Reworking a nanobody against an HNH endonuclease: what each mutation did at the interface

The target is an HNH endonuclease from Gammaproteobacteria, a member of a family of DNA-cutting enzymes; the sequence below may be just one domain of it. The binder is a nanobody of 116 residues. Every structure here is a model, and every gain, loss or lack of change is a computational estimate, not a measurement.

Target sequence: MINEPTTQKIKRPTSKKTLNELREIATSQTSEKLELKEKLQVIQYRSEAIKIYTKKRSKGYCEGCNEPAPFNTKSGPYLEVHHLTRLADGGADTPENVIALCPTCHRRVHYSTDKNTYNLTLINKAKDIEIKLQHTLDN
Starting nanobody: QVQLVESGGGLVQPRGSLRLSCAASGFTSSFYSLSWYRQAPGKEREMVSTIWLGLDDTNYSDSVKGRFTISRDNAKNTVYLHMNSLKPEDTAVYYCNALYADGEPWGQGTQVTVSS

The two are predicted to dock like this:
Amino acid sequence: MINEPTTQKIKRPTSKKTLNELREIATSQTSEKLELKEKLQVIQYRSEAIKIYTKKRSKGYCEGCNEPAPFNTKSGPYLEVHHLTRLADGGADTPENVIALCPTCHRRVHYSTDKNTYNLTLINKAKDIEIKLQHTLDN
Amino acid sequence: QVQLVESGGGLVQPRGSLRLSCAASGFTSSFYSLSWYRQAPGKEREMVSTIWLGLDDTNYSDSVKGRFTISRDNAKNTVYLHMNSLKPEDTAVYYCNALYADGEPWGQGTQVTVSS
Repeated sequence: MINEPTTQKIKRPTSKKTLNELREIATSQTSEKLELKEKLQVIQYRSEAIKIYTKKRSKGYCEGCNEPAPFNTKSGPYLEVHHLTRLADGGADTPENVIALCPTCHRRVHYSTDKNTYNLTLINKAKDIEIKLQHTLDN
Repeated sequence: QVQLVESGGGLVQPRGSLRLSCAASGFTSSFYSLSWYRQAPGKEREMVSTIWLGLDDTNYSDSVKGRFTISRDNAKNTVYLHMNSLKPEDTAVYYCNALYADGEPWGQGTQVTVSS
């Protein structure tokens, strides 16, 4: 295996894309015809799409505690994207499986004595957020 | 074809009040969220306040908490920013911005000037 660690700058979808466009990018299939290096670039591009989706959805507020992000960076308000079910455990890069968290909430879900209960709360919140988002399209 | 139109800006004395309006048209469903941003000359655009229409929740930047209130009138498809205790530092162009699954439209802005 000759793949290097990801040391190259990751190409990212633009922040001008809509939530639906970012969702479609994140869940798209990777062509079997591509070489391995190109497949990895496509997978990274899709992984970046769900992160941009999640941050755009949050409007710069932690989706766990509903407080503003603690500070800004050059790329916008600082939030961390948490997968509610890890990809290694069969989770997916889907809107219902991601949530934008401030560092405090993100460390709580990984390290606190209540981390498992807190993660269940976040699962329910992400579901509610996505139901409400989809409801804006129903008449 | 979704359009947002801000109104209610103007010149006001310190400690005065203004109500900004963001009227939405060209759609039949509600937005997921609607936000007010502002941009003063030479500064980056910053978030002022957000209302999440489906979640019945609001939030404010620290610089406006306790002075500004965001509210909605669903019958008129309008969101308001009630600004009280205005300061010269509040001088900016105020923009409304909505978010829904297929778009993130911006208004053209309304100028608020608080005399020094």

In its modelled pose, the starting nanobody sat on a mixed surface of helices and loops. From CDR2, Thr50, Trp52 and Asn59 packed on the target's Tyr61, and Leu55 lay on Lys132. In CDR1, Tyr32 covered the target's Leu133. In CDR3, Leu99 nestled among the target's Leu19, Lys56, Arg57 and Lys59, Asn97 hydrogen-bonded to Lys59, Asp102 to Asn20, and Glu104 formed a salt bridge with Lys56. Framework residue Lys65 paired with the target's Glu67. Each round below mutated the parent sequence, meaning the best design so far, and a change was kept only if it was predicted to improve on that parent.

Round 1. Thr58→His, Asn59→Ser and Tyr100→Ile together in the binder: predicted to weaken binding to the target by a wide margin. In the parent sequence, Asn59 packed on the target's Tyr61 and its side chain hydrogen-bonded to the backbone of Asn66. Tyr100 only grazed Leu19, Thr136 and Leu137, and Thr58 had no steady contact. The model lost its confident placement. The shorter serine may have reached the target less well, but three mutations moved at once, so none can be blamed alone.

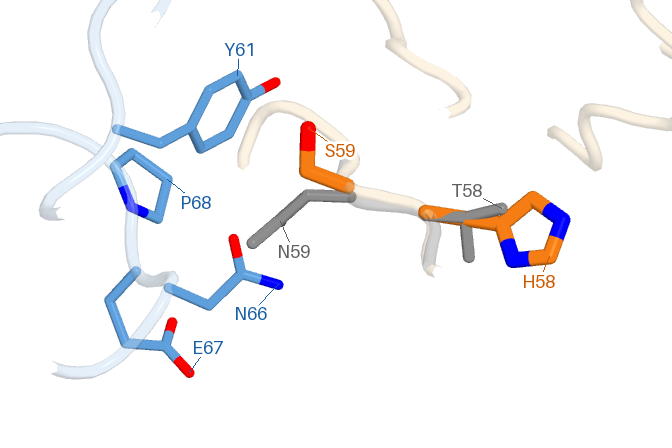
Close-up of Asn59→Ser and Thr58→His, laid onto the parent's pose, with target residues Tyr61, Asn66, Glu67 and Pro68; old side chains gray, new ones orange, target residues blue. These views use one predicted model apiece and draw its polar contacts as dashes; some don't hold up in repeat predictions, and the text doesn't count them.

Round 2. It seems that Tyr32→Ala plus Trp52→Phe, placed in the parent sequence, was unfavorable to predicted binding. The pose held. Ala32 kept only faint contact with the target's Leu133 and Leu137, probably because so little side chain was left. Phe52 still packed on Tyr61 and added Ser58 and Lys59. Elsewhere, Leu99 lost Arg57 and Ala101 lost a backbone hydrogen bond to Leu19. The parent sequence stayed as it was.

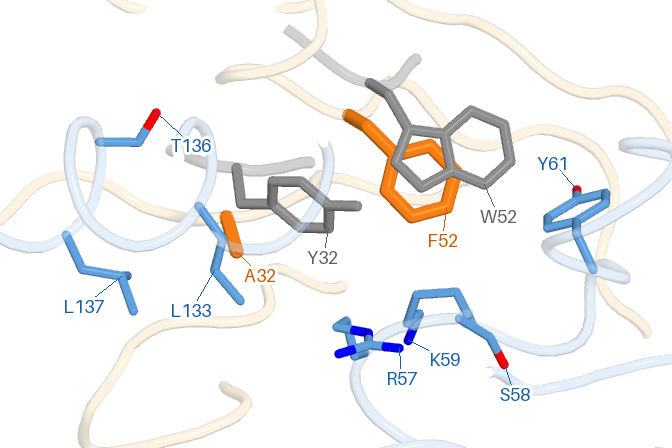
Close-up of Trp52→Phe and Tyr32→Ala, with target residues Arg57, Ser58, Lys59, Tyr61, Leu133, Thr136 and Leu137.

Round 3. Note: Asn59→Arg with Tyr100→Trp was expected to weaken the complex with the target severely. Asn59 gave up its packing on Tyr61 and its bond to the Asn66 backbone, and the larger Trp100 replaced a tyrosine that had touched its neighbors only lightly. No reliable pose came back, so the model cannot say whether the arginine, the tryptophan or the pair was at fault.

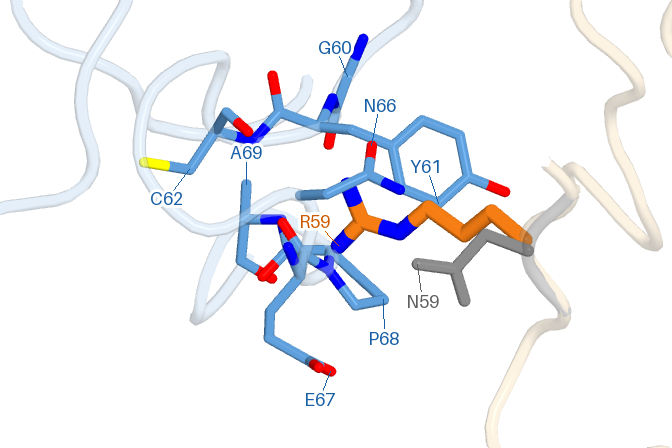
Close-up of Asn59→Arg, laid onto the parent's pose, with target residues Gly60, Tyr61, Cys62, Asn66, Glu67, Pro68 and Ala69.

Round 4. The predicted affinity conferred by Trp52→Phe and Gly54→Leu trailed that of the parent sequence by a long way. Both sit in CDR2. Phe52 had kept its pose in round 2 beside a different partner, which shifts some suspicion to Leu54. Gly54 had only brushed the target's Lys132, and a bulky leucine may not have fitted there.

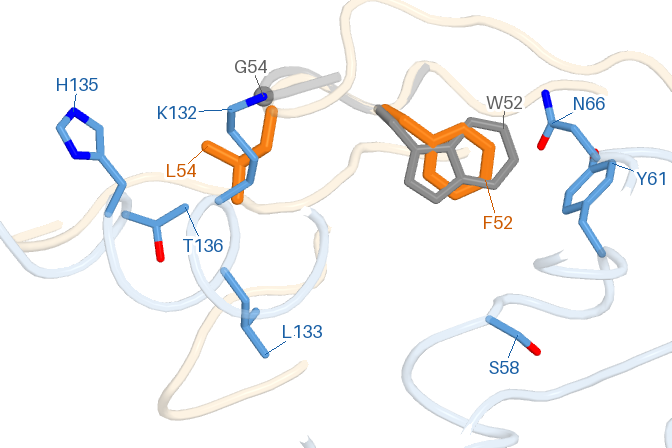
Close-up of Trp52→Phe and Gly54→Leu, laid onto the parent's pose, with target residues Ser58, Tyr61, Asn66, Lys132, Leu133, His135 and Thr136.

Round 5. The Thr50→Ser, Thr58→His, Leu99→Ser variant bound the target much worse, probably, according to the model. Thr50 had packed on Tyr61, and Leu99 had filled the patch formed by Leu19, Lys56, Arg57 and Lys59. Serine is small and polar, so it likely filled that patch poorly, though the other two mutations may have contributed.

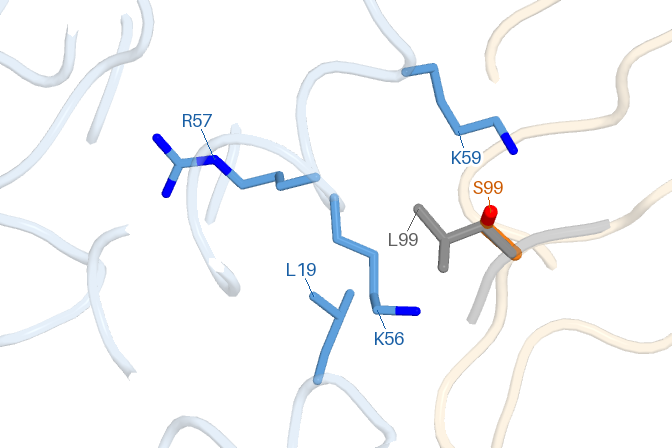
Close-up of Leu99→Ser, laid onto the parent's pose, with target residues Leu19, Lys56, Arg57 and Lys59.

Round 6. Ser33→Gly with Asp102→Ala in the binder: predicted to weaken binding to the target strongly. Ser33, in CDR1, had made only slight contact with Lys59. Asp102, in CDR3, had hydrogen-bonded to the target's Asn20, which alanine's side chain cannot do. That loss is a plausible cause, not an isolated one.

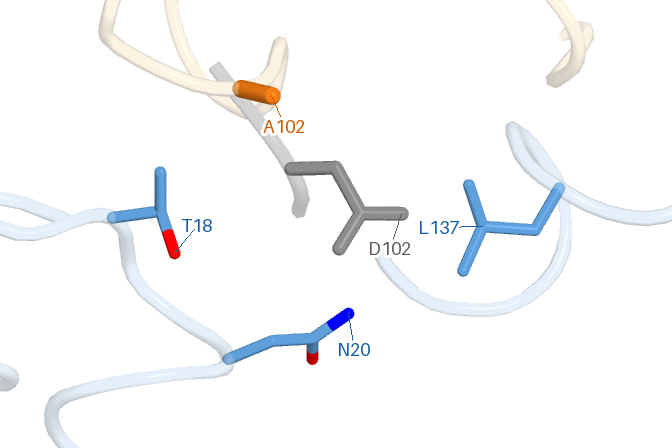
Close-up of Asp102→Ala, laid onto the parent's pose, with target residues Thr18, Asn20 and Leu137.

Round 7. It seems that Ser35→Asp and Leu99→Ile, placed in the parent sequence, were highly unfavorable to predicted binding. Isoleucine is as greasy as leucine and about the same size, and an aspartate near Lys59 might even look attractive on charge. The old contacts therefore don't explain the collapse of the pose.

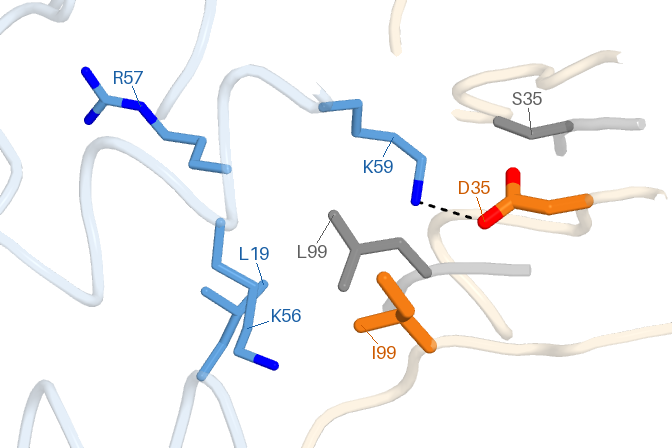
Close-up of Leu99→Ile and Ser35→Asp, with target residues Leu19, Lys56, Arg57 and Lys59.

Round 8. Note: Leu99→Val with Tyr100→Gly was expected to weaken the complex with the target greatly. Valine is nonpolar but smaller than leucine, and glycine removed the whole side chain that had skimmed Leu19, Thr136 and Leu137. Lost bulk along CDR3 may be the reason, but the two effects can't be separated.

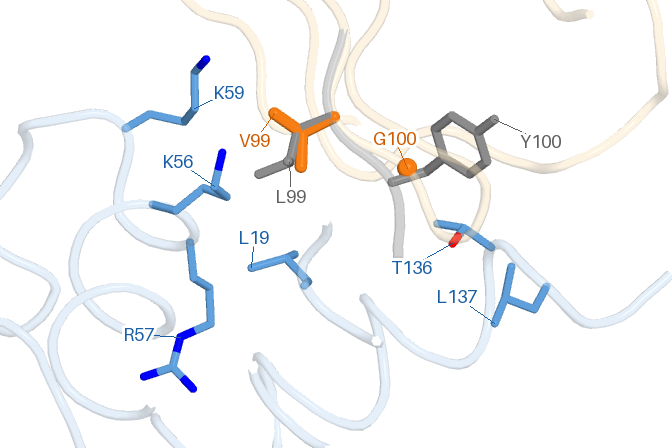
Close-up of Leu99→Val and Tyr100→Gly, laid onto the parent's pose, with target residues Leu19, Lys56, Arg57, Lys59, Thr136 and Leu137.

Round 9. The predicted affinity conferred by Asn97→Leu and Leu99→Thr fell far short of that of the parent sequence. Asn97 had hydrogen-bonded to the target's Lys59, and leucine's side chain has no polar group to replace that bond. Threonine also put a smaller, more polar group where Leu99 had packed.

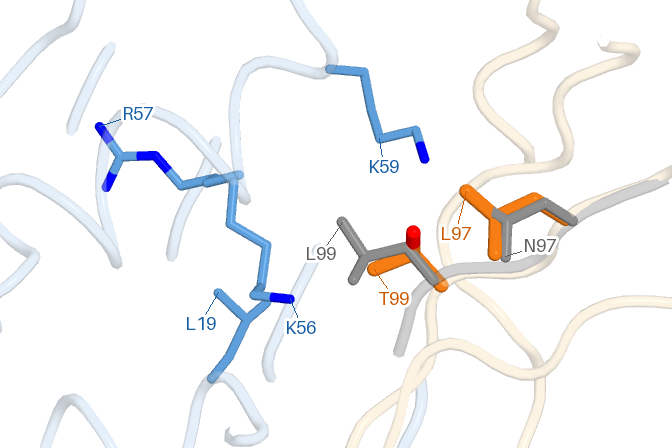
Close-up of Leu99→Thr and Asn97→Leu, laid onto the parent's pose, with target residues Leu19, Lys56, Arg57 and Lys59.

Round 10. The Thr50→Met, Asn97→Lys, Ala101→Ser variant bound the target far worse, probably, in the model's estimate. Thr50 had packed on Tyr61, while Ala101 had packed on Leu137 and shared backbone hydrogen bonds with Leu19 and Asn20. Lys97 would have faced the target's Lys59, and like charges repel, which may have hurt. The parent sequence was still the starting nanobody.

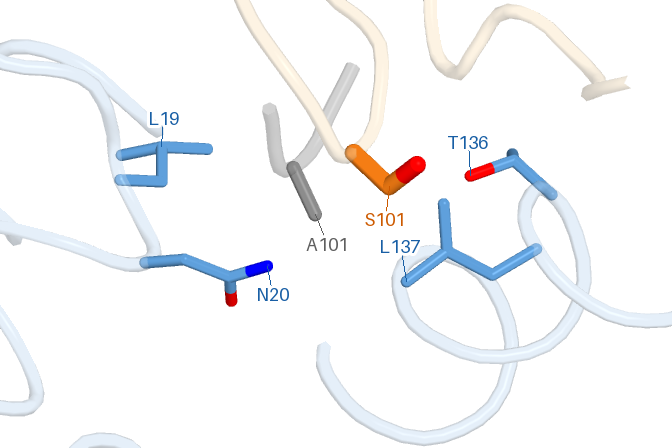
Close-up of Ala101→Ser, laid onto the parent's pose, with target residues Leu19, Asn20, Thr136 and Leu137.

Round 11. Tyr32→Ala, Trp52→Phe and Asn59→Arg in the binder: predicted to strengthen binding to the target. This was the round 2 pair plus Arg59, so the arginine is what turned a predicted loss into a gain in that setting. It packed on Tyr61 and Asn66 and hydrogen-bonded to Asn66, perhaps helped by its longer, polar side chain. Phe52 again reached Ser58, Lys59 and Tyr61. All three mutations entered the parent sequence.

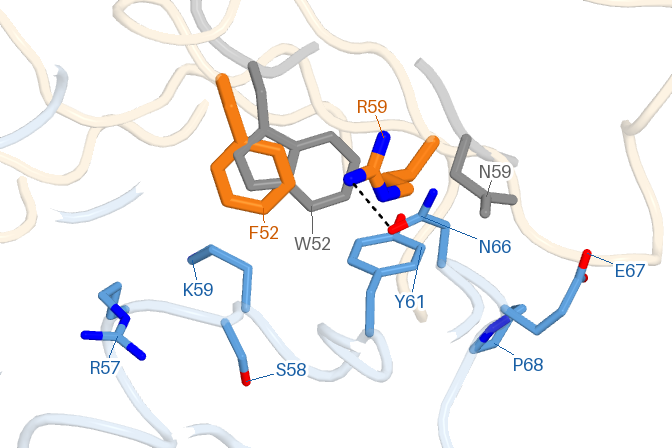
Close-up of Trp52→Phe and Asn59→Arg, with target residues Arg57, Ser58, Lys59, Tyr61, Asn66, Glu67 and Pro68.

Round 12. It seems that Leu99→Asp and Gly103→Tyr, placed in the new parent sequence, were very unfavorable to predicted binding. Leu99 now packed on Leu19, Lys56 and Lys59. Aspartate could in principle attract the lysines, but it is short and charged, and probably a poor neighbor for Leu19. Gly103 had just touched Thr18, where tyrosine is much larger.

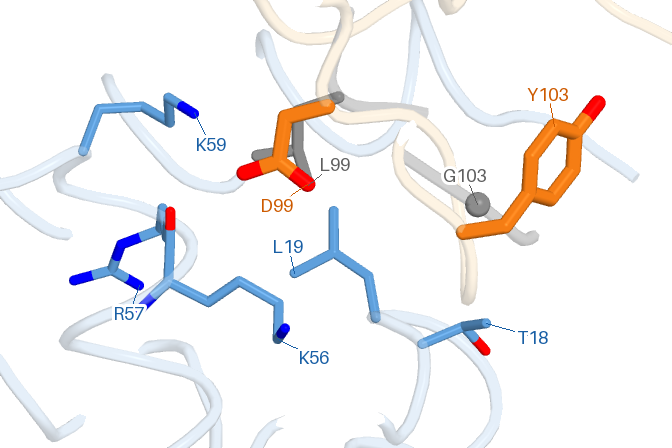
Close-up of Leu99→Asp and Gly103→Tyr, laid onto the parent's pose, with target residues Thr18, Leu19, Lys56, Arg57 and Lys59.

Round 13. Note: Leu55→Tyr, Leu99→Ile and Glu104→Ser were expected to weaken the complex with the target drastically. Leu55 had packed on Asp128, Ile129 and Lys132, and Glu104 had held its salt bridge with Lys56. Uncharged serine cannot make that salt bridge, a likely part of the loss, though not a proven one.

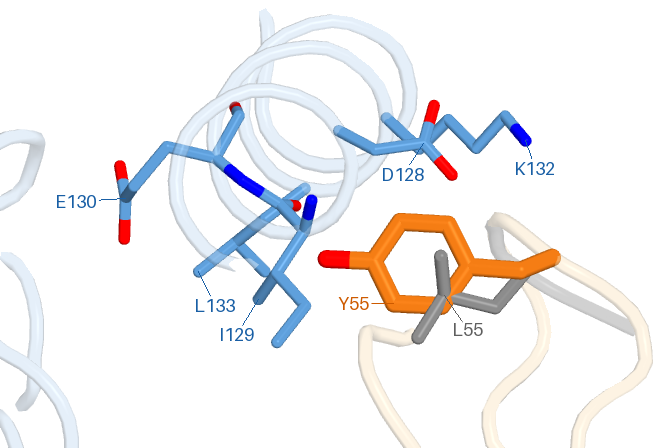
Close-up of Leu55→Tyr, laid onto the parent's pose, with target residues Asp128, Ile129, Glu130, Lys132 and Leu133.

Round 14. The predicted affinity conferred by Phe31→Ile and Leu53→Ile exceeded that of the parent sequence. Residue 31, in CDR1, grazed the target's Thr136 before and after, and residue 53, in CDR2, had no steady contact either way. Phe52 even lost its packing on Tyr61. The contacts don't explain this gain, nor which isoleucine mattered. Both were carried forward.

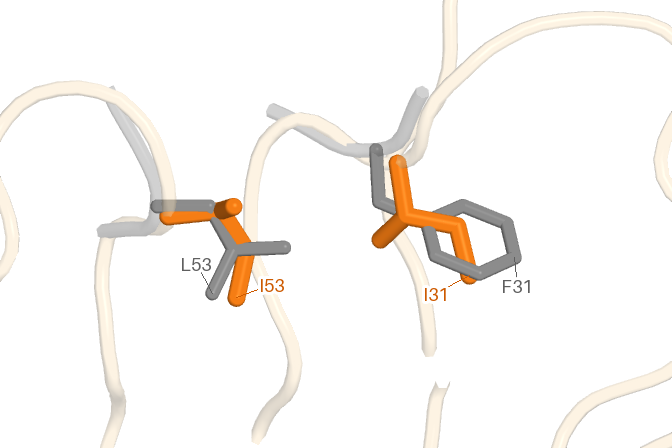
Close-up of Phe31→Ile and Leu53→Ile, with no target residue close enough to be drawn.

Round 15. The Ser30→Gly, Ala32→Lys, Gly103→Tyr variant bound the target much worse, probably, by the same kind of estimate. Ser30 had packed on Thr136, and its side chain had hydrogen-bonded to the backbone of Asn139; glycine has no side chain to do so. Lys32 would have put a charge near Leu133 and Leu137. Any of the three could have cost the pose.

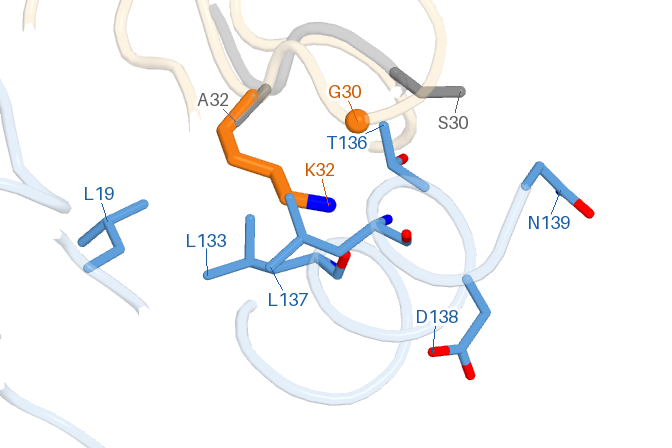
Close-up of Ala32→Lys and Ser30→Gly, laid onto the parent's pose, with target residues Leu19, Leu133, Thr136, Leu137, Asp138 and Asn139.

The overall best was therefore the round 14 design, carrying Phe31→Ile, Tyr32→Ala, Trp52→Phe, Leu53→Ile and Asn59→Arg. It was predicted to bind far better than the starting nanobody, with a confident modelled interface.

Final sequence: QVQLVESGGGLVQPRGSLRLSCAASGFTSSIASLSWYRQAPGKEREMVSTIFIGLDDTRYSDSVKGRFTISRDNAKNTVYLHMNSLKPEDTAVYYCNALYADGEPWGQGTQVTVSS

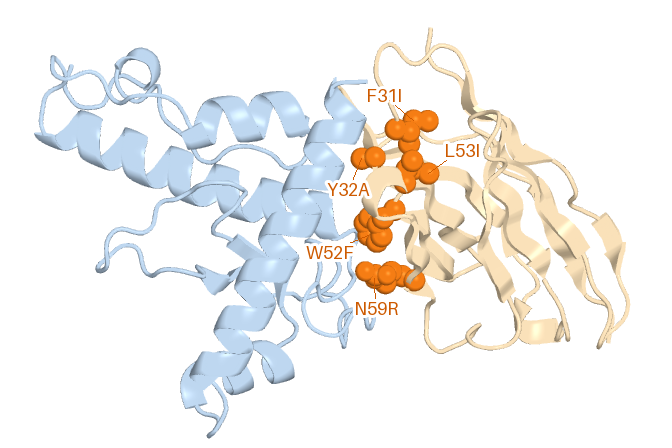
The whole final complex, target pale blue and binder pale orange, with the side chains that differ from the start shown as orange spheres.

What does this target want from a binder? The predictions favor a long, polar arginine at position 59, reaching Tyr61 and Asn66, in a CDR2 that has Phe52 and Ala32 nearby in the design; beside Trp100 instead, the same arginine failed. They favor keeping Leu99 against Leu19 and Lys59: serine, isoleucine, valine, threonine and aspartate all failed there, though always with other mutations, so even a close nonpolar match is a risk. Polar and charged partners also look worth keeping: Asn97 for Lys59, Asp102 for Asn20, Glu104 for Lys56, Lys65 for Glu67, and Ser30 for the Asn139 backbone. Thr50, Leu55 and small Ala101 supply packing, and every set that replaced one of them did badly. Avoid a lysine at position 97, close to the target's Lys59, and be wary of bulk at Gly54 and Gly103. Except for Arg59, most of these lessons come from grouped mutations, so single changes would be the best next test.